Mutations in an antibody Fv designed against a DUF2937 family protein

The target was a DUF2937 family protein from a Candidatus Pacearchaeota archaeon, or possibly one domain of it. Its site was a largely helical surface, rich in glutamate and arginine and interrupted by a short loop. Nothing was measured in the laboratory, and all structures and effects on binding were computational predictions.

Target sequence: MESETELIGVNEENRSKGKNLSDIIERVEWRCRLAIRGFVGTVVGTLGTFAAMTYNYDVAQPLYRELDALQQQRAVVEQDYRALQRTAEEAGLESEAVTRKRERLGEKLEAIEARASDIKRTIAEVESPPLFPTSVLGGLTALSFAVSIYSLWRIKREIESYRAQ

Starting Fv: VH: EVQLVESGGGLVQPKGSLKLSCAASGFTFSDNTMNWVRQAPGKGLEWVARISDSESKGVTYYADSVKDRFTISRDDSQSMLYLQMNNLKTEDTAMYYCVRTHNLYWGQGTSVTVSS VL: DIQMTQSPASLSASVGETVTITCRASGNIIGPVAWFQQKQGKSPQLLVYNTRYLKDGVPSRFSGSGSGTQYSLKINSLQPEDFGSYYCQHYERVRWTFGGGTKLEIK

Backbone model:
């Protein structure tokens, strides 16, 4: 028959092991919640980055098409300018009418280049990710991923420590 | 005989204003695009502004260095070209020339000095 | 905008020599280049318009040439009255650009 003292000793050991297991379970649960939050943050951040990149591409494509059209228009105006220059060279003396025509062609070139410059500026704004929002999102995504990996690693270490007991 | 005579230059303080004039004769002024060109002392030439002829409805163009401070205008009935210069800076100190685009005809210039 | 880089900035030569002043455009231009002479205290005077045509009254010892990005003013058999500053101008577009100038001094 077990003595009352030996029985009390066994019960205290069992309570101590139960308390240790309960503490480990609480830490594992807490770390699982952190790992899940980190995973969710990683998924949301990744999807947000992808959506932003897709939006920038969709907005920029019409702008590149307009820029190509402006380059074609510029080539036509330049061809007209070269034709005028040949005519003026053959005549030797430039009339006021030829000067005005050259001026109008120069005005067209100025307008085309101004529009092209505005489009290039708009493309730069669209394709240049806002450094603060993009780097904050990227940083939060990386932090969320690191939290997930560290939490899972800590869970593994807690379980290994318990098994070694 | 084509003539372009500038006037209205002088000494003015920074942030001050000045209006230059160019009297044109010897050609049909309203058919001609006109320009202002300036030359800082001991420096090269810099285009300042253009105003187109009446066919192009007097459209104006400006160098970036003077945009929003200078206003080019014309009075075709009096054959006059103007340059209103506001918020003047010391770097605006120069000889200012009235220039007709056709055959690149230059006036004699008028001197502007911006000094405190 | 097209920039005009003029060289040399300063040039010394003797009477009777032949000199060449160049302007290089920062990109291909299709339009006219003009050349001006400026004497001390005077307004610029047109020498050459439309790249190679002499203004009436300009001596035939002056000549202009060029295409694309490279343009030149040549002065044959320099005379004492030729010293001064020389400028190129691009006037293809609304915005005119000038070279930095060349000061020609007679030895």
């Amino acid at each position: 028959m077990e003595s009352e003292t030996e029985l009390i000793g066994v019960n205290e050991e069992n309570r101590s092991k139960g308390k240790n297991l309960s503490d480990i379970i609480e830490r594992v649960e807490w770390r699982c919640r952190l790992a899940i939050r980190g995973f969710v943050g990683t998924v949301v951040g990744t999807l947000g980055t992808f959506a932003a990149m897709t939006y920038n591409y969709d907005v920029a494509q019409p702008l590149y098409r307009e820029l190509d059209a402006l380059q074609q228009q510029r080539a036509v105006v330049e061809q007209d300018y070269r034709a005028l220059q040949r005519t003026a060279e053959e005549a030797g003396l430039e009339s006021e009418a030829v000067t005005r025509k050259r001026e109008r062609l120069g005005e067209k070139l100025e307008a085309i280049e101004a529009r092209a410059s505005d489009i290039k500026r708009t493309i730069a704004e669209v394709e240049s990710p806002p450094l603060f929002p993009t780097s904050v999102l990227g940083g939060l995504t990386a932090l969320s991923f690191a939290v997930s990996i560290y939490s899972l690693w800590r869970i593994k270490r807690e379980i290994e420590s318990y098994r070694a007991q | 005989e084509v003539q372009l005579v500038e006037s209205g230059g002088g000494l003015v303080q920074p942030k001050g204003s000045l209006k230059l004039s160019c009297a044109a004769s010897g050609f049909t002024f309203s058919d001609n695009t006109m320009n202002w060109v300036r030359q800082a002392p001991g420096k090269g030439l810099e285009w300042v502004a253009r105003i187109s002829d009446s066919e192009s409805k007097g459209v104006t163009y400006y160098a970036d260095s003077v945009k929003d401070r200078f206003t080019i205008s014309r009075d075709d009935s009096q054959s006059m070209l103007y340059l209103q210069m506001n918020n003047l800076k010391t770097e605006d100190t120069a000889m200012y020339y009235c220039v007709r685009t056709h055959n690149l005809y230059w006036g004699q210039g008028t001197s502007v000095t911006v000094s405190s | 905008d097209i920039q005009m880089t003029q060289s040399p900035a300063s040039l010394s030569a003797s009477v009777g020599e032949t000199v060449t002043i160049t302007c290089r455009a920062s990109g291909n231009i299709i339009g006219p280049v003009a050349w001006f002479q400026q004497k001390q205290g005077k307004s610029p005077q047109l020498l050459v318009y439309n790249t190679r045509y002499l203004k009436d009254g300009v001596p035939s010892r002056f000549s202009g040439s060029g295409s694309g990005t490279q343009y030149s003013l040549k002065i044959n058999s320099l005379q004492p009255e030729d010293f001064g500053s020389y400028y190129c101008q691009h006037y293809e577009r609304v915005r005119w650009t000038f070279g930095g100038g060349t000061k020609l001094e007679i030895k």

Residues were numbered sequentially along each chain, not by an antibody convention. Each variant was built on and compared with the best design up to that point, termed the reference.

The light-chain mutation p.Arg52Lys was predicted to be harmless. Arg52, in CDR-L2, formed a salt bridge with target Glu89, whereas the shorter lysine only grazed that residue. Elsewhere, heavy-chain Asn32 gained a hydrogen bond to target Glu96. With no net benefit, the starting design remained the reference.

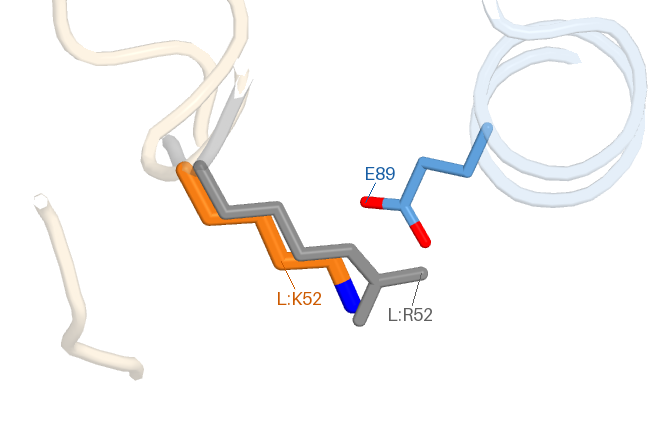
Light-chain p.Arg52Lys beside target Glu89, with the old side chain in gray, the new one in orange and the target in blue. Each close-up shows one of several predicted models, with close polar atoms joined by dashes; only those that persist from model to model count as bonds in the text.

Heavy-chain p.Ser56Tyr, in CDR-H2, matched the reference in silico and was not kept. Serine lay at the fringe of target Arg104 and Glu107, while the tyrosine rested against Arg104. Additional contact at this position therefore did not in itself improve the design.

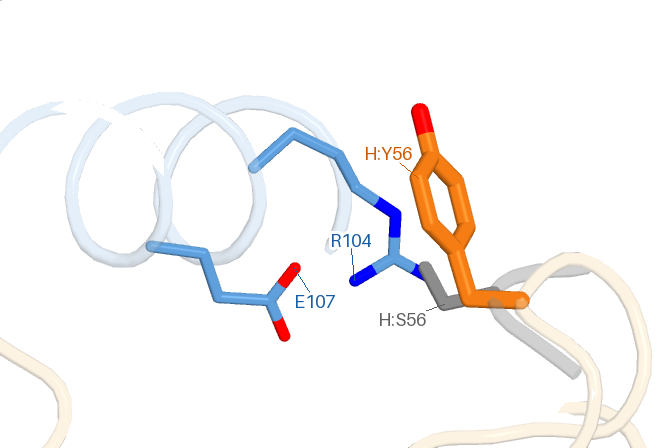
Heavy-chain p.Ser56Tyr with target Arg104 and Glu107.

In CDR-H3, heavy-chain p.His102Phe gave neither a predicted gain nor a loss. Histidine lay against target Ser95, Glu96 and Thr99 and hydrogen-bonded to Thr99. Phenylalanine covered the same residues without that bond, suggesting that the fit of the ring mattered more, although new contacts from CDR-H2 may have compensated. Histidine was retained.

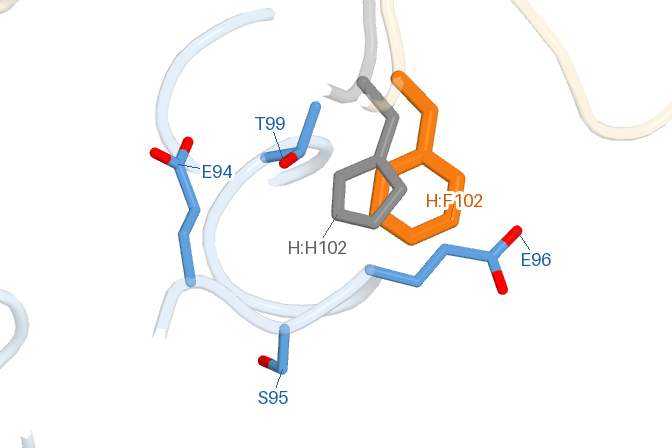
Heavy-chain p.His102Phe with target Glu94, Ser95, Glu96 and Thr99.

The heavy-chain p.Glu55Gln variant performed about as well as the reference in silico and was set aside. Glu55, in CDR-H2, formed salt bridges with target Arg100 and Arg104, which the neutral glutamine scarcely reached. Those bridges may have contributed little overall, since charged groups must give up favorable interactions with water to pair.

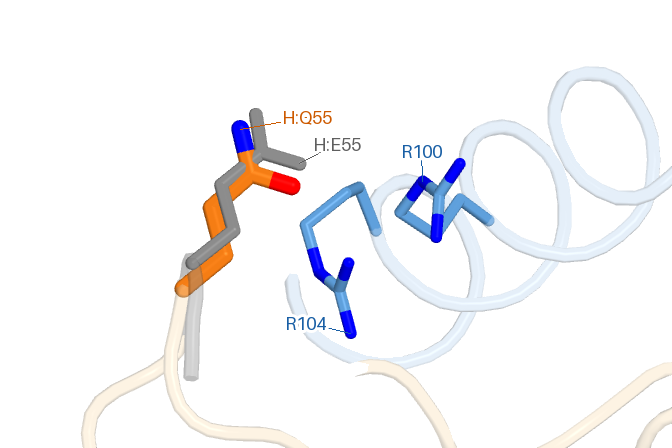
Heavy-chain p.Glu55Gln with target Arg100 and Arg104.

Heavy-chain p.Ser56Gly was predicted to be helpful and became the new reference. Like serine, glycine made only marginal contact with target Arg104, so the difference appeared among its neighbors. Heavy-chain Ser52 gained a hydrogen bond to target Glu107, and heavy-chain Glu55 and Tyr61 settled against target Arg104 and Glu107, respectively. Glycine permits backbone conformations that serine and tyrosine disfavor, and it may have let CDR-H2 sit more closely on the helix.

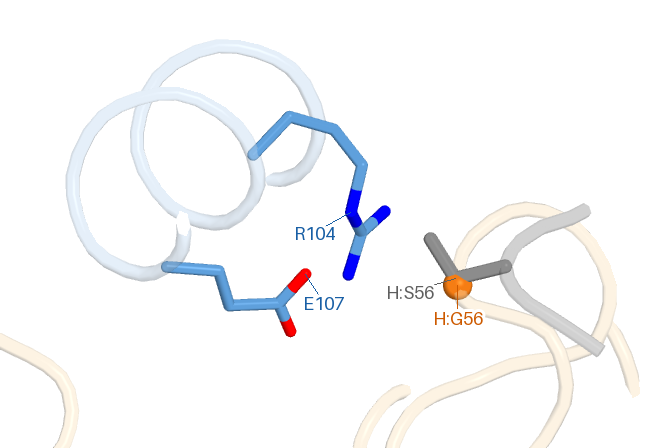
Heavy-chain p.Ser56Gly with target Arg104 and Glu107.

Light-chain p.Glu92Ile, in CDR-L3, left the prediction essentially unchanged and was not adopted. Both residues leaned on target Tyr81, but the backbone hydrogen bond from Glu92 to that tyrosine disappeared. A hydrophobic side chain offered no evident advantage beside the aromatic ring.

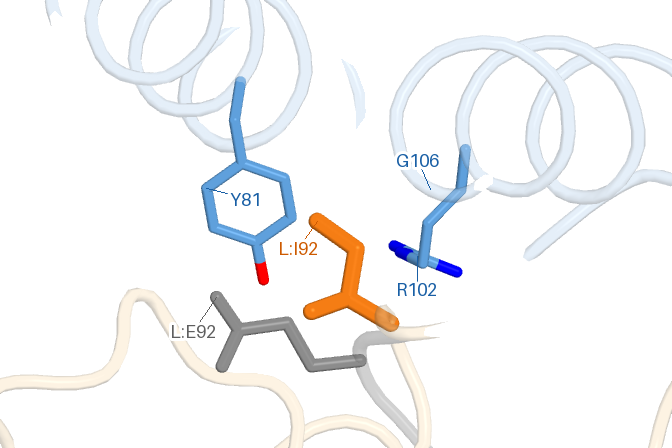
Light-chain p.Glu92Ile with target Tyr81, Arg102 and Gly106.

The light-chain p.Tyr91Glu variant outperformed the reference in silico and replaced it. This CDR-L3 tyrosine had only brushed target Tyr81 and Arg102, whereas glutamate formed a salt bridge with Arg102. Light-chain Arg93 also came to rest on target Gly106, although heavy-chain Arg50 and Ser52 lost their bonds to target Glu107. Exchanging a bulky, little-used ring for a complementary charge plausibly accounted for the gain.

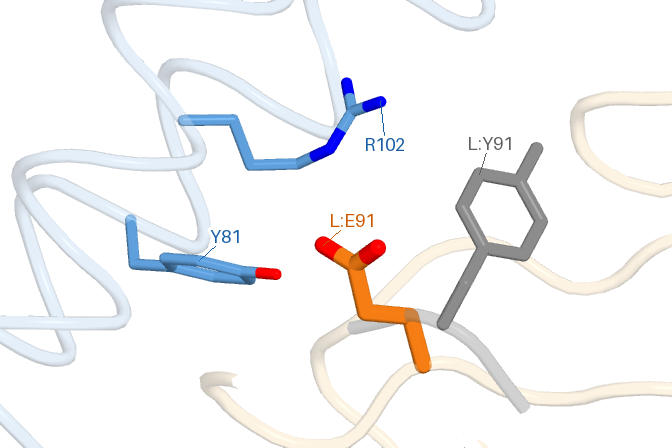
Light-chain p.Tyr91Glu with target Tyr81 and Arg102.

Light-chain p.Arg93Met was predicted to be harmless but was not carried forward. Methionine preserved the arginine's packing against target Gly106 and Leu109, added contact with Glu113 and gave up a salt bridge to Glu110, so a long side chain seemed sufficient. The bridge from light-chain Glu91 to target Arg102 also vanished, which cautioned against crediting the preceding gain to that pair alone.

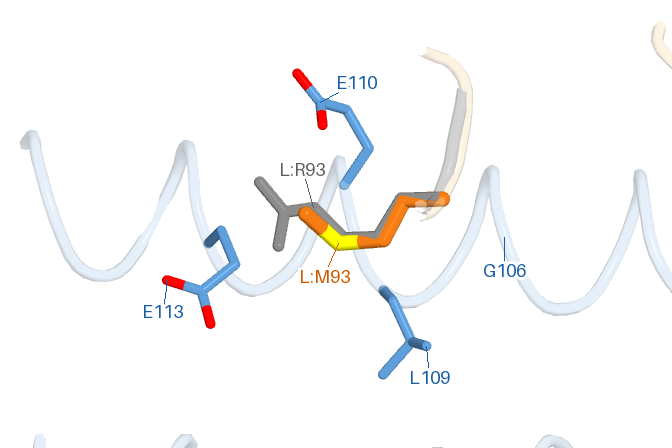
Light-chain p.Arg93Met with target Gly106, Leu109, Glu110 and Glu113.

In CDR-L1, light-chain p.Asn28Lys was neutral in silico, and the reference stood. Neither asparagine nor lysine made persistent contact with the target, so the added positive charge apparently found no partner.

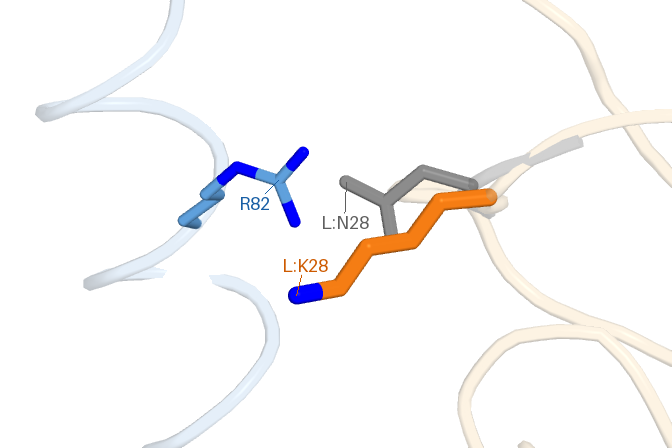
Light-chain p.Asn28Lys with target Arg82.

Heavy-chain p.Thr33Val and light-chain p.Tyr53His together produced a predicted gain, and both entered the reference. In CDR-H1, valine kept the threonine's packing against target Glu103 without its hydrogen bond. In CDR-L2, histidine gave up the tyrosine's packing against target Glu89, but kept the hydrogen bond to its backbone and added one to the backbone of Gly92. Heavy-chain Arg50 and Ser52 also recovered their bonds to target Glu107, and heavy-chain Asp31 no longer lay close to the like-charged target Glu96. Neither mutation was examined alone, so their contributions could not be separated.

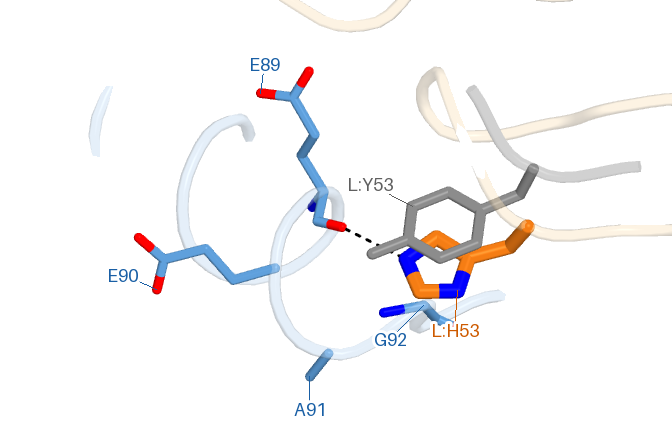
Light-chain p.Tyr53His with target Glu89, Glu90, Ala91 and Gly92.

Light-chain p.Arg95Gly caused a large predicted loss and was rejected. Arg95, in CDR-L3, formed a salt bridge with target Glu110, while glycine held no lasting contact. The bridge between light-chain Glu92 and target Arg82 was lost too. The mutation probably removed an important charge pair and may also have loosened the loop.

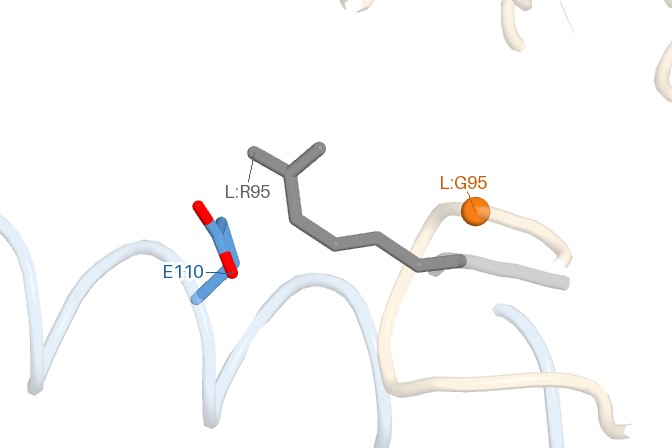
Light-chain p.Arg95Gly with target Glu110.

Heavy-chain p.Ser52Lys underperformed the reference in silico. Serine hydrogen-bonded to target Glu107, whereas lysine formed salt bridges with Glu103 and Glu107 and bonded to the Glu103 backbone. Meanwhile, heavy-chain Arg50 switched its salt bridge from target Glu107 to Glu103. These seemingly favorable contacts did not explain the loss, though crowding or partial burial of the lysine's charge was possible. Serine stayed in place.

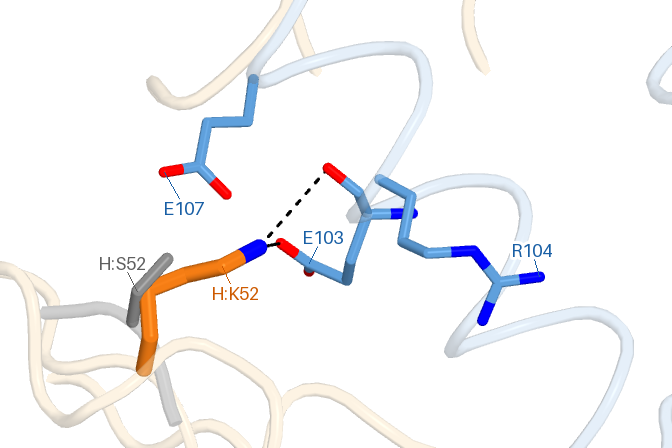
Heavy-chain p.Ser52Lys with target Glu103, Arg104 and Glu107.

The heavy-chain mutation p.His102Thr was predicted to be harmful and was discarded. Histidine's packing across target Ser95, Glu96 and Thr99 and its hydrogen bond gave way to glancing contact with Thr99 and Glu103. Although polar, threonine seemed too small to cover this junction of loop and helix.

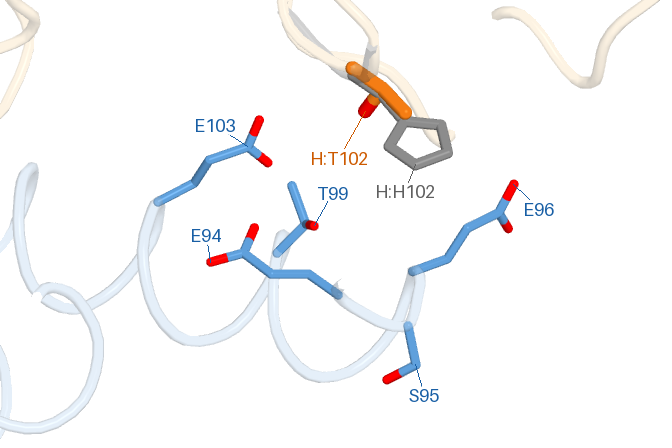
Heavy-chain p.His102Thr with target Glu94, Ser95, Glu96, Thr99 and Glu103.

At the same position, heavy-chain p.His102Leu gave a predicted loss and was dropped. Leucine still lay against target Glu96 and Thr99 but lacked the Ser95 contact and the hydrogen bond. Because phenylalanine had been tolerated without that bond, albeit in an earlier reference, the likeliest requirement was a flat ring that also reached Ser95.

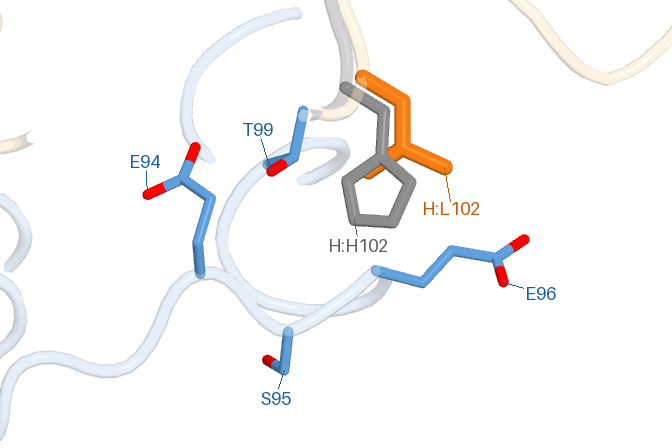
Heavy-chain p.His102Leu with target Glu94, Ser95, Glu96 and Thr99.

Light-chain p.Ile30Leu made no appreciable difference in silico and was not retained. Isoleucine, in CDR-L1, rested against target Arg82, while its differently branched isomer had no stable contact. That packing thus appeared dispensable.

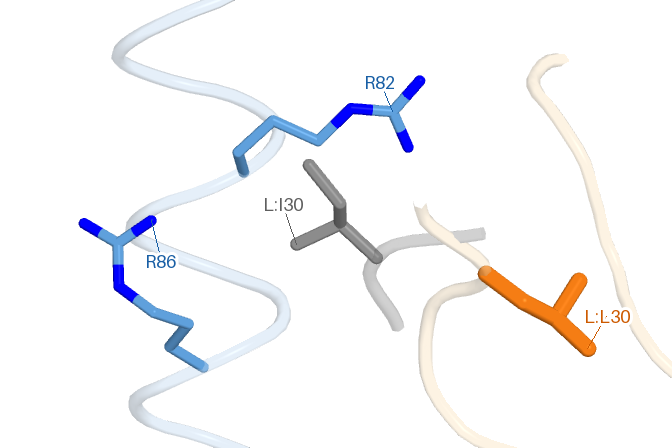
Light-chain p.Ile30Leu with target Arg82 and Arg86.

Light-chain p.Glu92Asp was predicted to be harmless, leaving the reference unchanged. In this background, Glu92 formed a salt bridge with target Arg82 but also sat near the like-charged Glu78. The shorter aspartate engaged neither, so the loss of an attraction may have been balanced by relief of a repulsion.

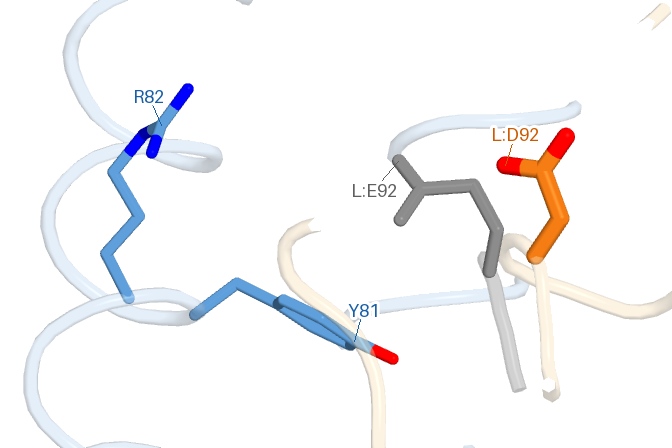
Light-chain p.Glu92Asp with target Tyr81 and Arg82.

The best design overall combined heavy-chain p.Thr33Val and p.Ser56Gly with light-chain p.Tyr53His and p.Tyr91Glu. It outperformed the starting Fv in silico by a wide margin, and its interface was predicted with confidence.

Final Fv: VH: EVQLVESGGGLVQPKGSLKLSCAASGFTFSDNVMNWVRQAPGKGLEWVARISDSEGKGVTYYADSVKDRFTISRDDSQSMLYLQMNNLKTEDTAMYYCVRTHNLYWGQGTSVTVSS VL: DIQMTQSPASLSASVGETVTITCRASGNIIGPVAWFQQKQGKSPQLLVYNTRHLKDGVPSRFSGSGSGTQYSLKINSLQPEDFGSYYCQHEERVRWTFGGGTKLEIK

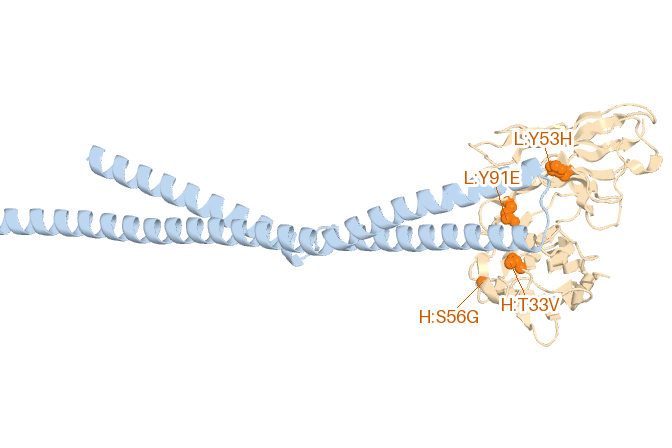
The whole final complex, with the target in pale blue, the binder in pale orange and the side chains that differ from the start as orange spheres.

Taken together, the predictions favored a binder that met the target's charged helices with selected opposite charges and a close fit. The clearest preferences were for arginine at light-chain position 95, facing target Glu110, and for a ring, histidine or phenylalanine, at heavy-chain position 102, across target Ser95, Glu96 and Thr99. Glutamate was preferred to tyrosine at light-chain position 91, opposite target Arg102. Near target Arg104 and Glu107, small residues fared best, namely heavy-chain Ser52 and Gly56. Heavy-chain Val33 against target Glu103 and light-chain His53 against the backbone of target Glu89 and Gly92 were supported only as a pair.

Heavy-chain position 55 and light-chain positions 28, 30, 52, 92 and 93 tolerated the mutations examined, even where a salt bridge was lost. The changes that the predictions disfavored were removing the side chain of light-chain Arg95, replacing the ring of heavy-chain His102 with a small or aliphatic residue, and introducing a long, charged lysine at heavy-chain position 52.